User: My target is prefoldin subunit beta from a Euryarchaeota archaeon: MSEERAVKIQQLAAELQSVAQQLSSLESQVRELEGTIGALEIQPEGRPVYRQRGPLLLEVDDRKELLLELQETLTTISSYVERISEDRDQIQKAYESEVEAFEQEG

My starting design is an 86-residue minibinder: SRRRRRRRRRRELRREIRRLRRKFARLSQFHQRQLPRYLRRILDSDGDDREELKRELRRFVRRFLRVSAQFQRMIDRARRELRELE

Predicted starting complex, target first:
Amino acid sequence: MSEERAVKIQQLAAELQSVAQQLSSLESQVRELEGTIGALEIQPEGRPVYRQRGPLLLEVDDRKELLLELQETLTTISSYVERISEDRDQIQKAYESEVEAFEQEG
Amino acid sequence: SRRRRRRRRRRELRREIRRLRRKFARLSQFHQRQLPRYLRRILDSDGDDREELKRELRRFVRRFLRVSAQFQRMIDRARRELRELE
Repeated sequence: MSEERAVKIQQLAAELQSVAQQLSSLESQVRELEGTIGALEIQPEGRPVYRQRGPLLLEVDDRKELLLELQETLTTISSYVERISEDRDQIQKAYESEVEAFEQEG
Repeated sequence: SRRRRRRRRRRELRREIRRLRRKFARLSQFHQRQLPRYLRRILDSDGDDREELKRELRRFVRRFLRVSAQFQRMIDRARRELRELE
């Protein structure tokens, strides 16, 4: 029925907006992480580096290990961004298909 | 130096990605505001008027998706270039 299809169209559009907000948030996390990695790479050898764990500020024992951990996290989040982008593409296809069906329902 | 030029190019690409994302967000917000107006007009209409409004909606959605794909491609290209400058 036309009302049921109109509801579905709005649901898909809302899903697209939700995915866009999620991607925006993840991209902000990627930028912050890239900045942190860059700062760590520039820090002179021999200078202490600290990391925050909740209310604690802890001295980093192994800067090289921290850098690898941050790079692995970046890879993980970037993979998640890719997966969410694929979900967005599928929702876009469904959205266009529903609008086309709406028109053809006559 | 080469290192300085790479660093400047990376900053430029990040700014471009942010700019593209902001433009896409504004386009998406506009689309979300207009969609329920189209649907309400269609549901309140009948006959030839309803059919014309449905065609308008399809064109509106298709244009949005086409422009969205363009933004997505531009962002993806900039991300690939960033990775190559690593």

How does it sit?

Model: All structures and effects on binding here are computational judgments of a modelled interface, not measurements. Two binder helices lie against the target's helices. The first sets Leu35, Leu39 and Leu43 along the target's N-terminal stretch, with His31 hydrogen-bonding to target Tyr95. The second runs Lys54, Leu57, Arg58, Val61 and Leu65 along the target from Gln92 to Glu103. Several binder arginines pair with target glutamates. Each trial is compared with the baseline, the best design so far.

User: Can I order p.Lys54Gln + p.Val61Tyr without worrying about losing binding?

Model: No, predicted binding drops sharply, and no reliable pose emerges. In the baseline, binder Lys54 hydrogen-bonds to the backbone of target Phe102, and Val61 rests against target Tyr95 and Val99. Glutamine lacks lysine's charge, and tyrosine may be too bulky for valine's place.

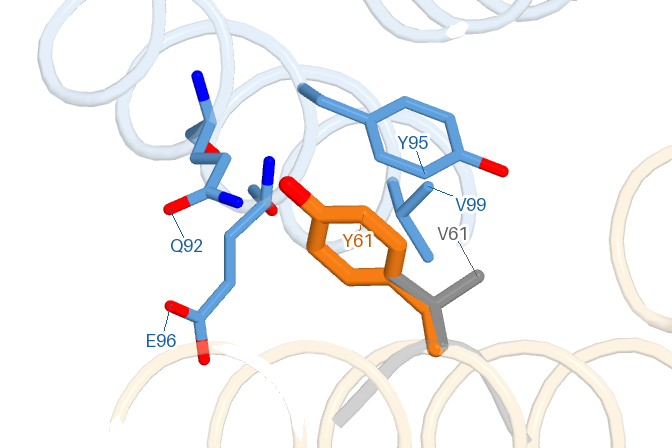
p.Val61Tyr is laid onto the baseline pose by target Tyr95 and Val99, with the old side chain gray, the new one orange and target residues blue. Here and below, any dashes link polar atoms that lie close in one sampled model; the discussion ignores those that don't recur across predictions.

User: What's the likely effect of p.Leu39Val + p.Arg58Glu?

Model: Likely a large loss in binding, with no dependable pose. Binder Leu39 normally touches target Ala6, Ile9, Gln10 and Phe102, which valine may be too short to span. Binder Arg58 forms a salt bridge with target Glu103, where glutamate would presumably be repelled.

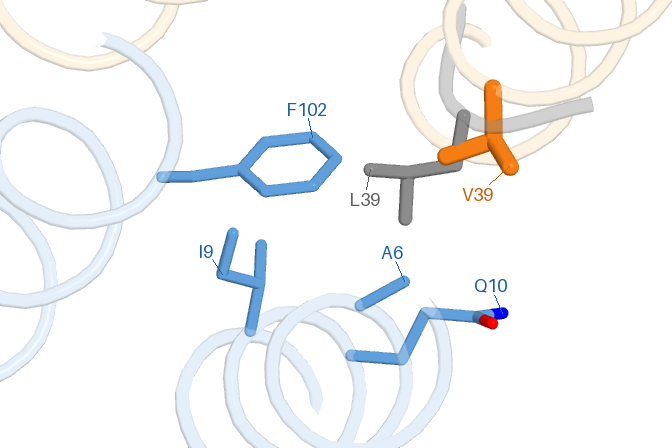
p.Leu39Val is laid onto the baseline pose near target Ala6, Ile9, Gln10 and Phe102.

User: Is the interaction likely to be reinforced by p.Val61Met + p.Leu65Gly?

Model: No, it is likely undermined. Binder Met61 keeps valine's partners, but Gly65 gives up leucine's contacts with target Gln92 and Glu96, and the salt bridge from binder Arg62 to that glutamate disappears. Glycine has no side chain to pack and may also loosen the helix.

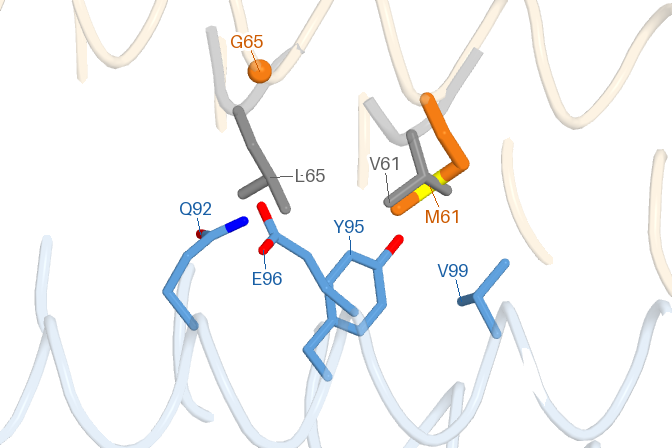
p.Val61Met + p.Leu65Gly appears with target Gln92, Tyr95, Glu96 and Val99.

User: My colleague thinks p.Glu51Gln + p.Arg62Tyr binds more poorly than the baseline. Is that true?

Model: No, predicted binding is comparable, and the baseline stays. Binder Tyr62 leans on target Glu96 in place of arginine's salt bridge. Binder Gln51 hydrogen-bonds to the backbone of target Glu103, which glutamate only grazed. These changes may offset each other, or both may matter little.

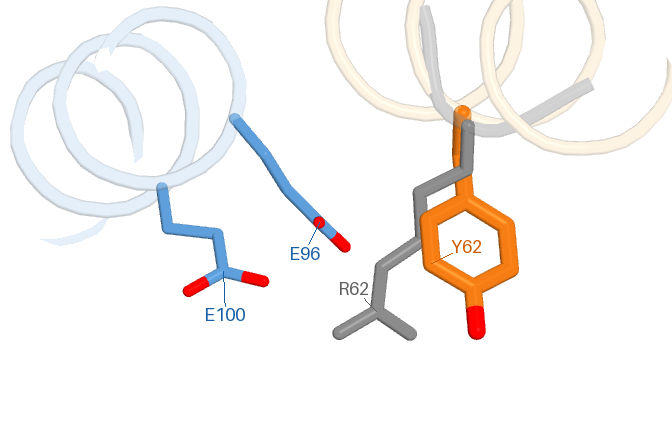
p.Arg62Tyr is shown near target Glu96 and Glu100.

User: Does p.Pro36Leu + p.Leu57Ile represent an improvement in binding?

Model: No, a predicted regression. Binder Leu36 makes fuller contact with target Gln10 than proline did, and Ile57 still meets target Phe102. However, the pose shifts, and binder Gln32 loses its hydrogen bond to the backbone of target Ala13. Removing a proline may reshape the first helix, though isoleucine's different branching could also contribute.

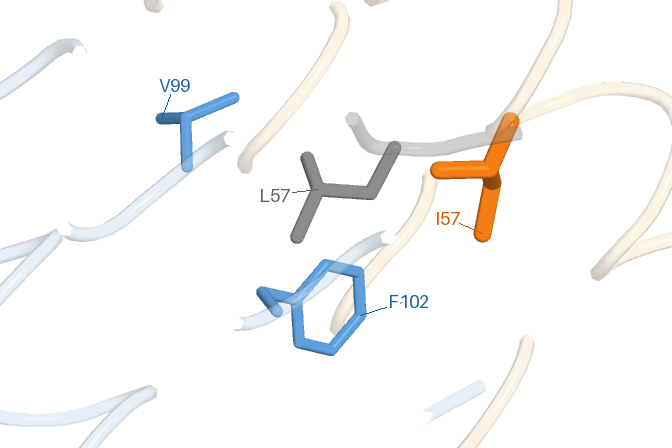
p.Leu57Ile is shown beside target Val99 and Phe102.

User: Suppose p.His31Leu + p.Leu57Phe were present. Would this become a poorer binder?

Model: Yes, a much poorer one in the prediction. Binder Leu31 touches target Tyr95 but cannot hydrogen-bond to it as histidine does. Binder Phe57 adds target Val99 to its Phe102 contact, yet binder Gln32 and Lys54 lose their bonds to the target backbone. The added packing seems not to compensate.

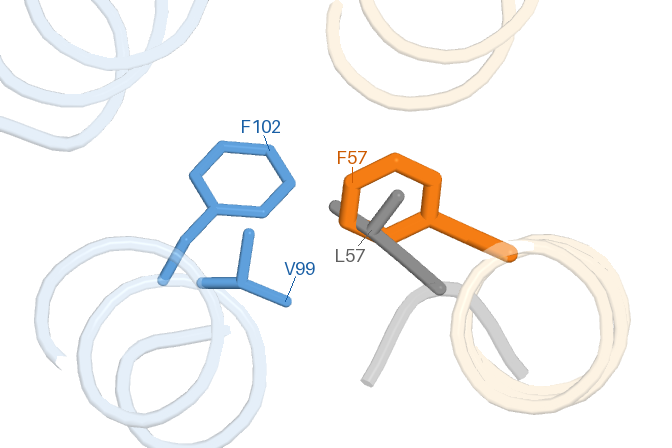
p.Leu57Phe appears with target Val99 and Phe102.

User: Could I order p.Arg21Leu + p.Val61Pro without risking binding?

Model: No, binding likely falls steeply, and the complex cannot be placed with confidence. Leucine cannot make binder Arg21's salt bridge with target Glu27. Proline lacks the backbone hydrogen a helix needs, so it may distort the binder just where it meets target Tyr95 and Val99.

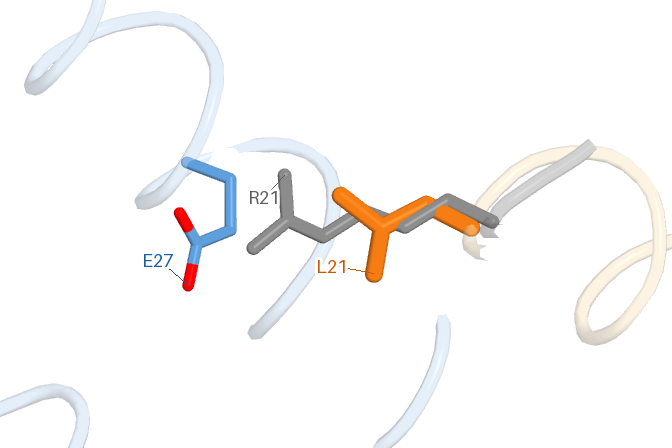
p.Arg21Leu is laid onto the baseline pose near target Glu27.

User: What effect should I expect from p.His31Met + p.Leu35Trp?

Model: Likely a major loss in binding. Binder Met31 only brushes target Tyr95, without histidine's hydrogen bond. Binder Leu35 lay against target Ile9, Gln10 and Tyr95; tryptophan meets Ile9, Val99 and Phe102 in a different pose. Its large ring may not fit the original arrangement.

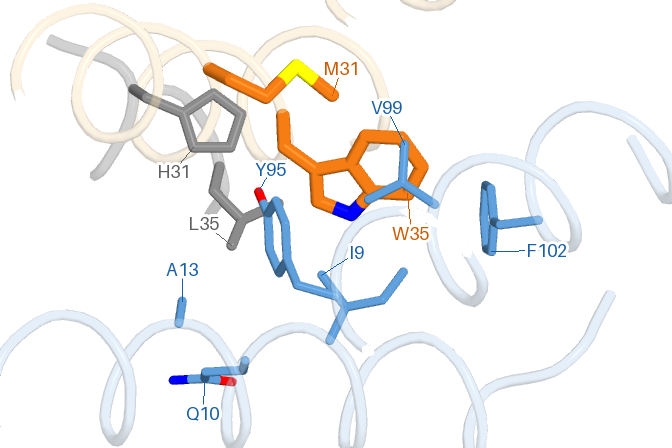
p.His31Met + p.Leu35Trp is shown with target Ile9, Tyr95, Val99 and Phe102.

User: Would p.Ser28Glu + p.Leu65Phe reinforce the interaction?

Model: Yes, it is likely reinforced, and this becomes the baseline. Binder Phe65 keeps leucine's contacts with target Gln92 and Glu96 and adds Leu16 and Tyr95, so its ring plausibly fills hydrophobic space between the target helices. Binder Glu28 just grazes target Ala20, where serine had no lasting contact, and binder Arg58 gains a salt bridge with target Glu100. The ring is an appealing explanation, but is not tested alone.

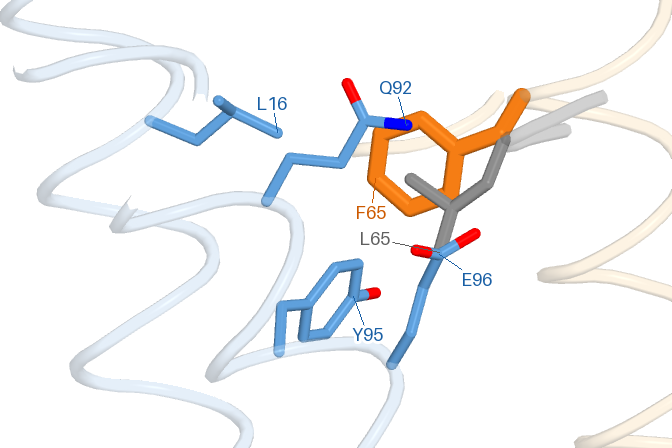
p.Leu65Phe appears with target Leu16, Gln92, Tyr95 and Glu96.

User: Is my colleague right that p.Gln32Glu + p.Phe65Ile binds more poorly than the baseline?

Model: Yes, the prediction agrees with your colleague. Binder Ile65 loses the ring's contacts with target Leu16 and Tyr95, again suggesting that reach matters here. Binder Glu32 hydrogen-bonds to target Gln17 but loses glutamine's bond to the Ala13 backbone, having no amide hydrogen to donate.

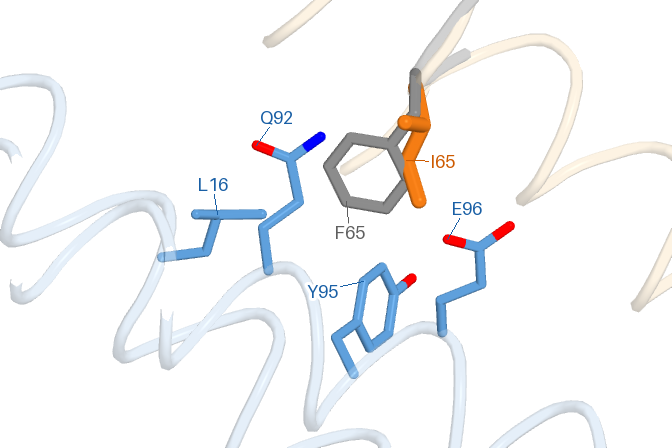
p.Phe65Ile is shown near target Leu16, Gln92, Tyr95 and Glu96.

User: Is p.Leu39Thr + p.Lys54Leu an improvement?

Model: No, a severe predicted regression, without a trustworthy pose. Threonine is shorter and more polar than binder Leu39, probably a poor match for target Ile9 and Phe102. Leucine cannot supply binder Lys54's side-chain hydrogen bond to the target backbone.

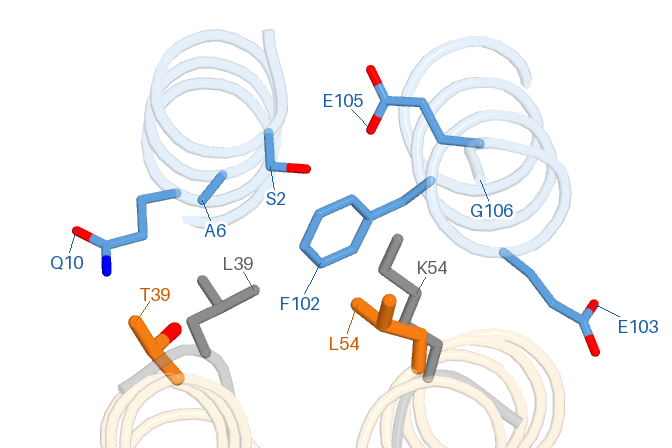
p.Leu39Thr + p.Lys54Leu is laid onto the baseline pose near target Ala6, Gln10, Phe102 and Glu103.

User: With p.Arg55Asn + p.Leu57Val present, would this be a poorer binder?

Model: Yes, it is predicted to be far poorer. Binder Arg55 touched target Glu103 and Leu57 touched target Phe102, but neither shorter replacement holds a contact. Binder Lys54 also lets go of that phenylalanine, suggesting that these neighbours support one another.

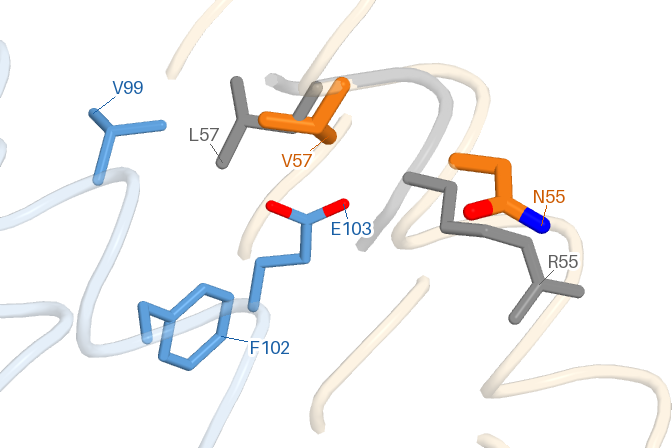
p.Arg55Asn + p.Leu57Val appears with target Val99, Phe102 and Glu103.

User: Is p.Leu39Phe + p.Arg79Gln safe to order as far as binding goes?

Model: No, binding likely drops. Binder Phe39 keeps leucine's partners, but binder Leu35 loses target Ile9 and Leu43 loses target Ser2, hinting that the ring displaces its neighbours. Gln79 removes a binder positive charge near target Arg31, but the pair still falls short.

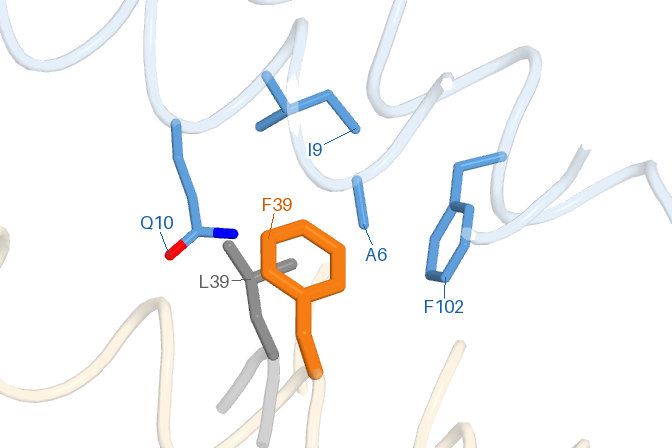
p.Leu39Phe is shown with target Ala6, Ile9, Gln10 and Phe102.

User: What is p.His31Val + p.Val61Trp likely to do?

Model: Likely cause a large loss in binding. Binder Val31 scarcely reaches target Tyr95 and loses the hydrogen bond. Binder Trp61 still contacts target Tyr95 and Val99, but the pose shifts, and binder Gln32 and Lys54 lose their bonds to the target backbone. Tryptophan may act as a wedge.

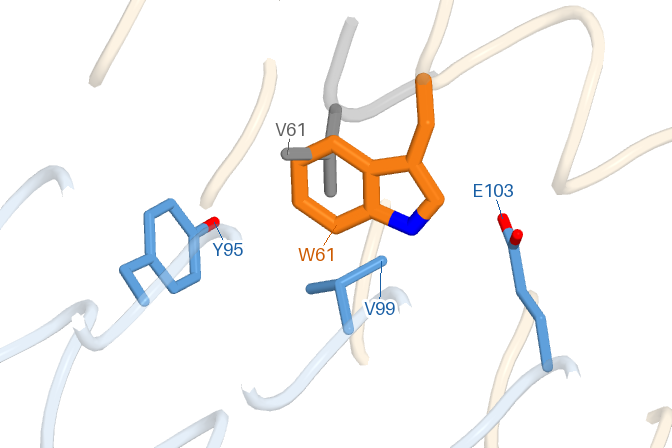
p.Val61Trp is shown near target Tyr95, Val99 and Glu103.

User: Is p.Leu39Glu + p.Leu57Met likely to reinforce the interaction?

Model: No, it is likely badly undermined, leaving no reliable pose. Glutamate would put a charge where binder Leu39 meets hydrophobic target Ile9 and Phe102, which is probably costly. Methionine is a milder replacement for binder Leu57, but its share cannot be separated.

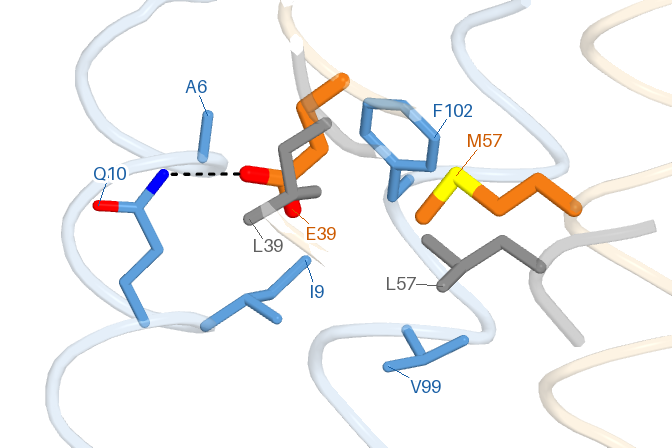
p.Leu39Glu + p.Leu57Met appears with target Ala6, Ile9, Gln10, Val99 and Phe102.

User: My colleague expects p.Arg21Lys + p.Glu28Arg to bind more poorly than the baseline. Do you?

Model: No, modelled binding is comparable, so the baseline is unchanged. Binder Lys21 loses arginine's hydrogen bond to target Ser24 and remains near the like-charged target Arg31. Binder Arg28 rests more fully on target Ala20 than glutamate did. Tolerating a charge reversal suggests that position 28 is permissive.

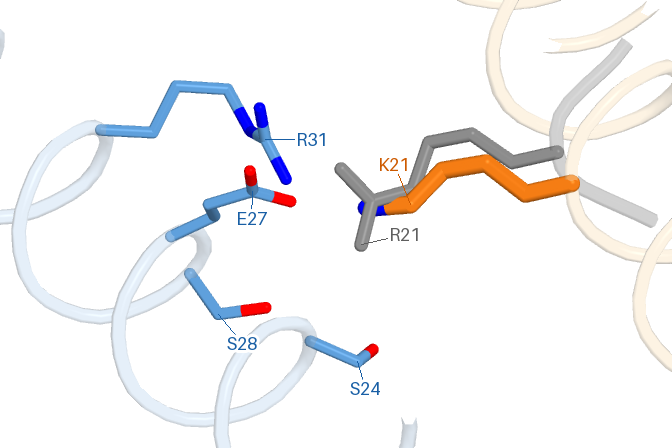
p.Arg21Lys is shown near target Ser24, Glu27 and Arg31.

User: Does p.Gln32Phe + p.Arg79Glu improve binding?

Model: Yes, a predicted improvement, and it becomes the baseline. Binder Phe32 gives up glutamine's hydrogen bond but keeps target Ala13 and Gln17 and adds Leu16, which binder Phe65 also touches. Binder Glu79 only grazes target Arg31, but removes the like-charge pairing there. Wider hydrophobic packing and reduced repulsion could both contribute.

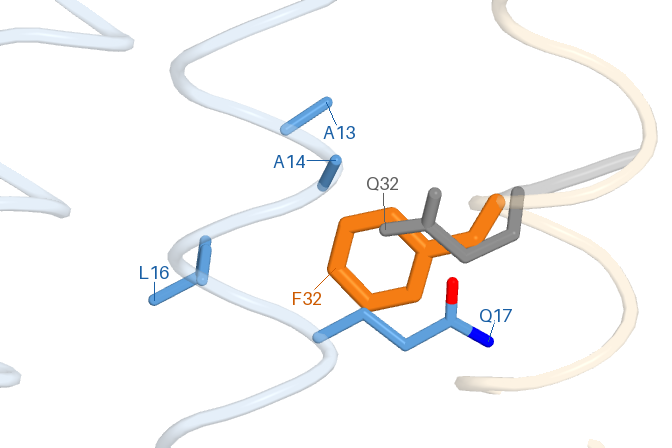
p.Gln32Phe appears with target Ala13, Leu16 and Gln17.

User: Suppose I add p.Lys54Glu + p.Arg55Asn. Would the binder become poorer?

Model: Yes, much poorer by prediction. Binder Glu54 still touches target Phe102 but loses lysine's backbone bond and its Glu103 contact. Binder Asn55 also loses target Glu103, and Arg58 loses its salt bridge with target Glu100. Stripping positive charge probably suits this acidic stretch badly.

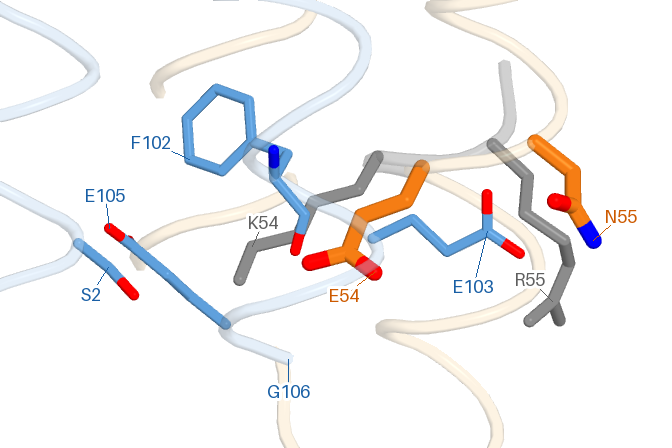
p.Lys54Glu + p.Arg55Asn is shown near target Phe102, Glu103 and Glu105.

User: Which design is best overall?

Model: The one carrying p.Ser28Glu + p.Gln32Phe + p.Leu65Phe + p.Arg79Glu: SRRRRRRRRRRELRREIRRLRRKFARLEQFHFRQLPRYLRRILDSDGDDREELKRELRRFVRRFFRVSAQFQRMIDRAERELRELE

It is predicted to bind far better than the start, with a confidently modelled interface in which binder Glu28 also forms a salt bridge with target Arg88.

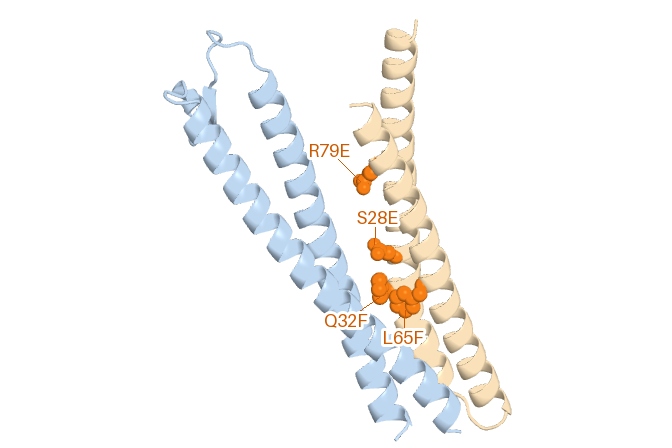
The whole final complex shows the target in pale blue, the binder in pale orange and side chains that differ from the start as orange spheres.

User: What does this target want from a binder?

Model: Replacements come in pairs, so individual preferences are inferences. The predictions favor aromatic rings at binder positions 32 and 65, both reaching target Leu16. They favor keeping binder Leu35 and Leu39 against target Ile9, Leu57 against target Phe102, and compact Val61 against target Tyr95 and Val99.

They also favor binder His31 bonding to target Tyr95, Lys54 bonding to the target Phe102 backbone, and Arg55 and Arg58 facing the target's acidic C-terminal stretch. Glutamate may suit binder position 79, near target Arg31, while positions 28, 51 and 62 appear more forgiving.

The predictions disfavor extra bulk at binder positions 35 and 61, smaller, larger or polar replacements at 39 and shortening at 57. They also argue against glycine or proline within the second helix's binding face, and acidic residues at 54 or 58.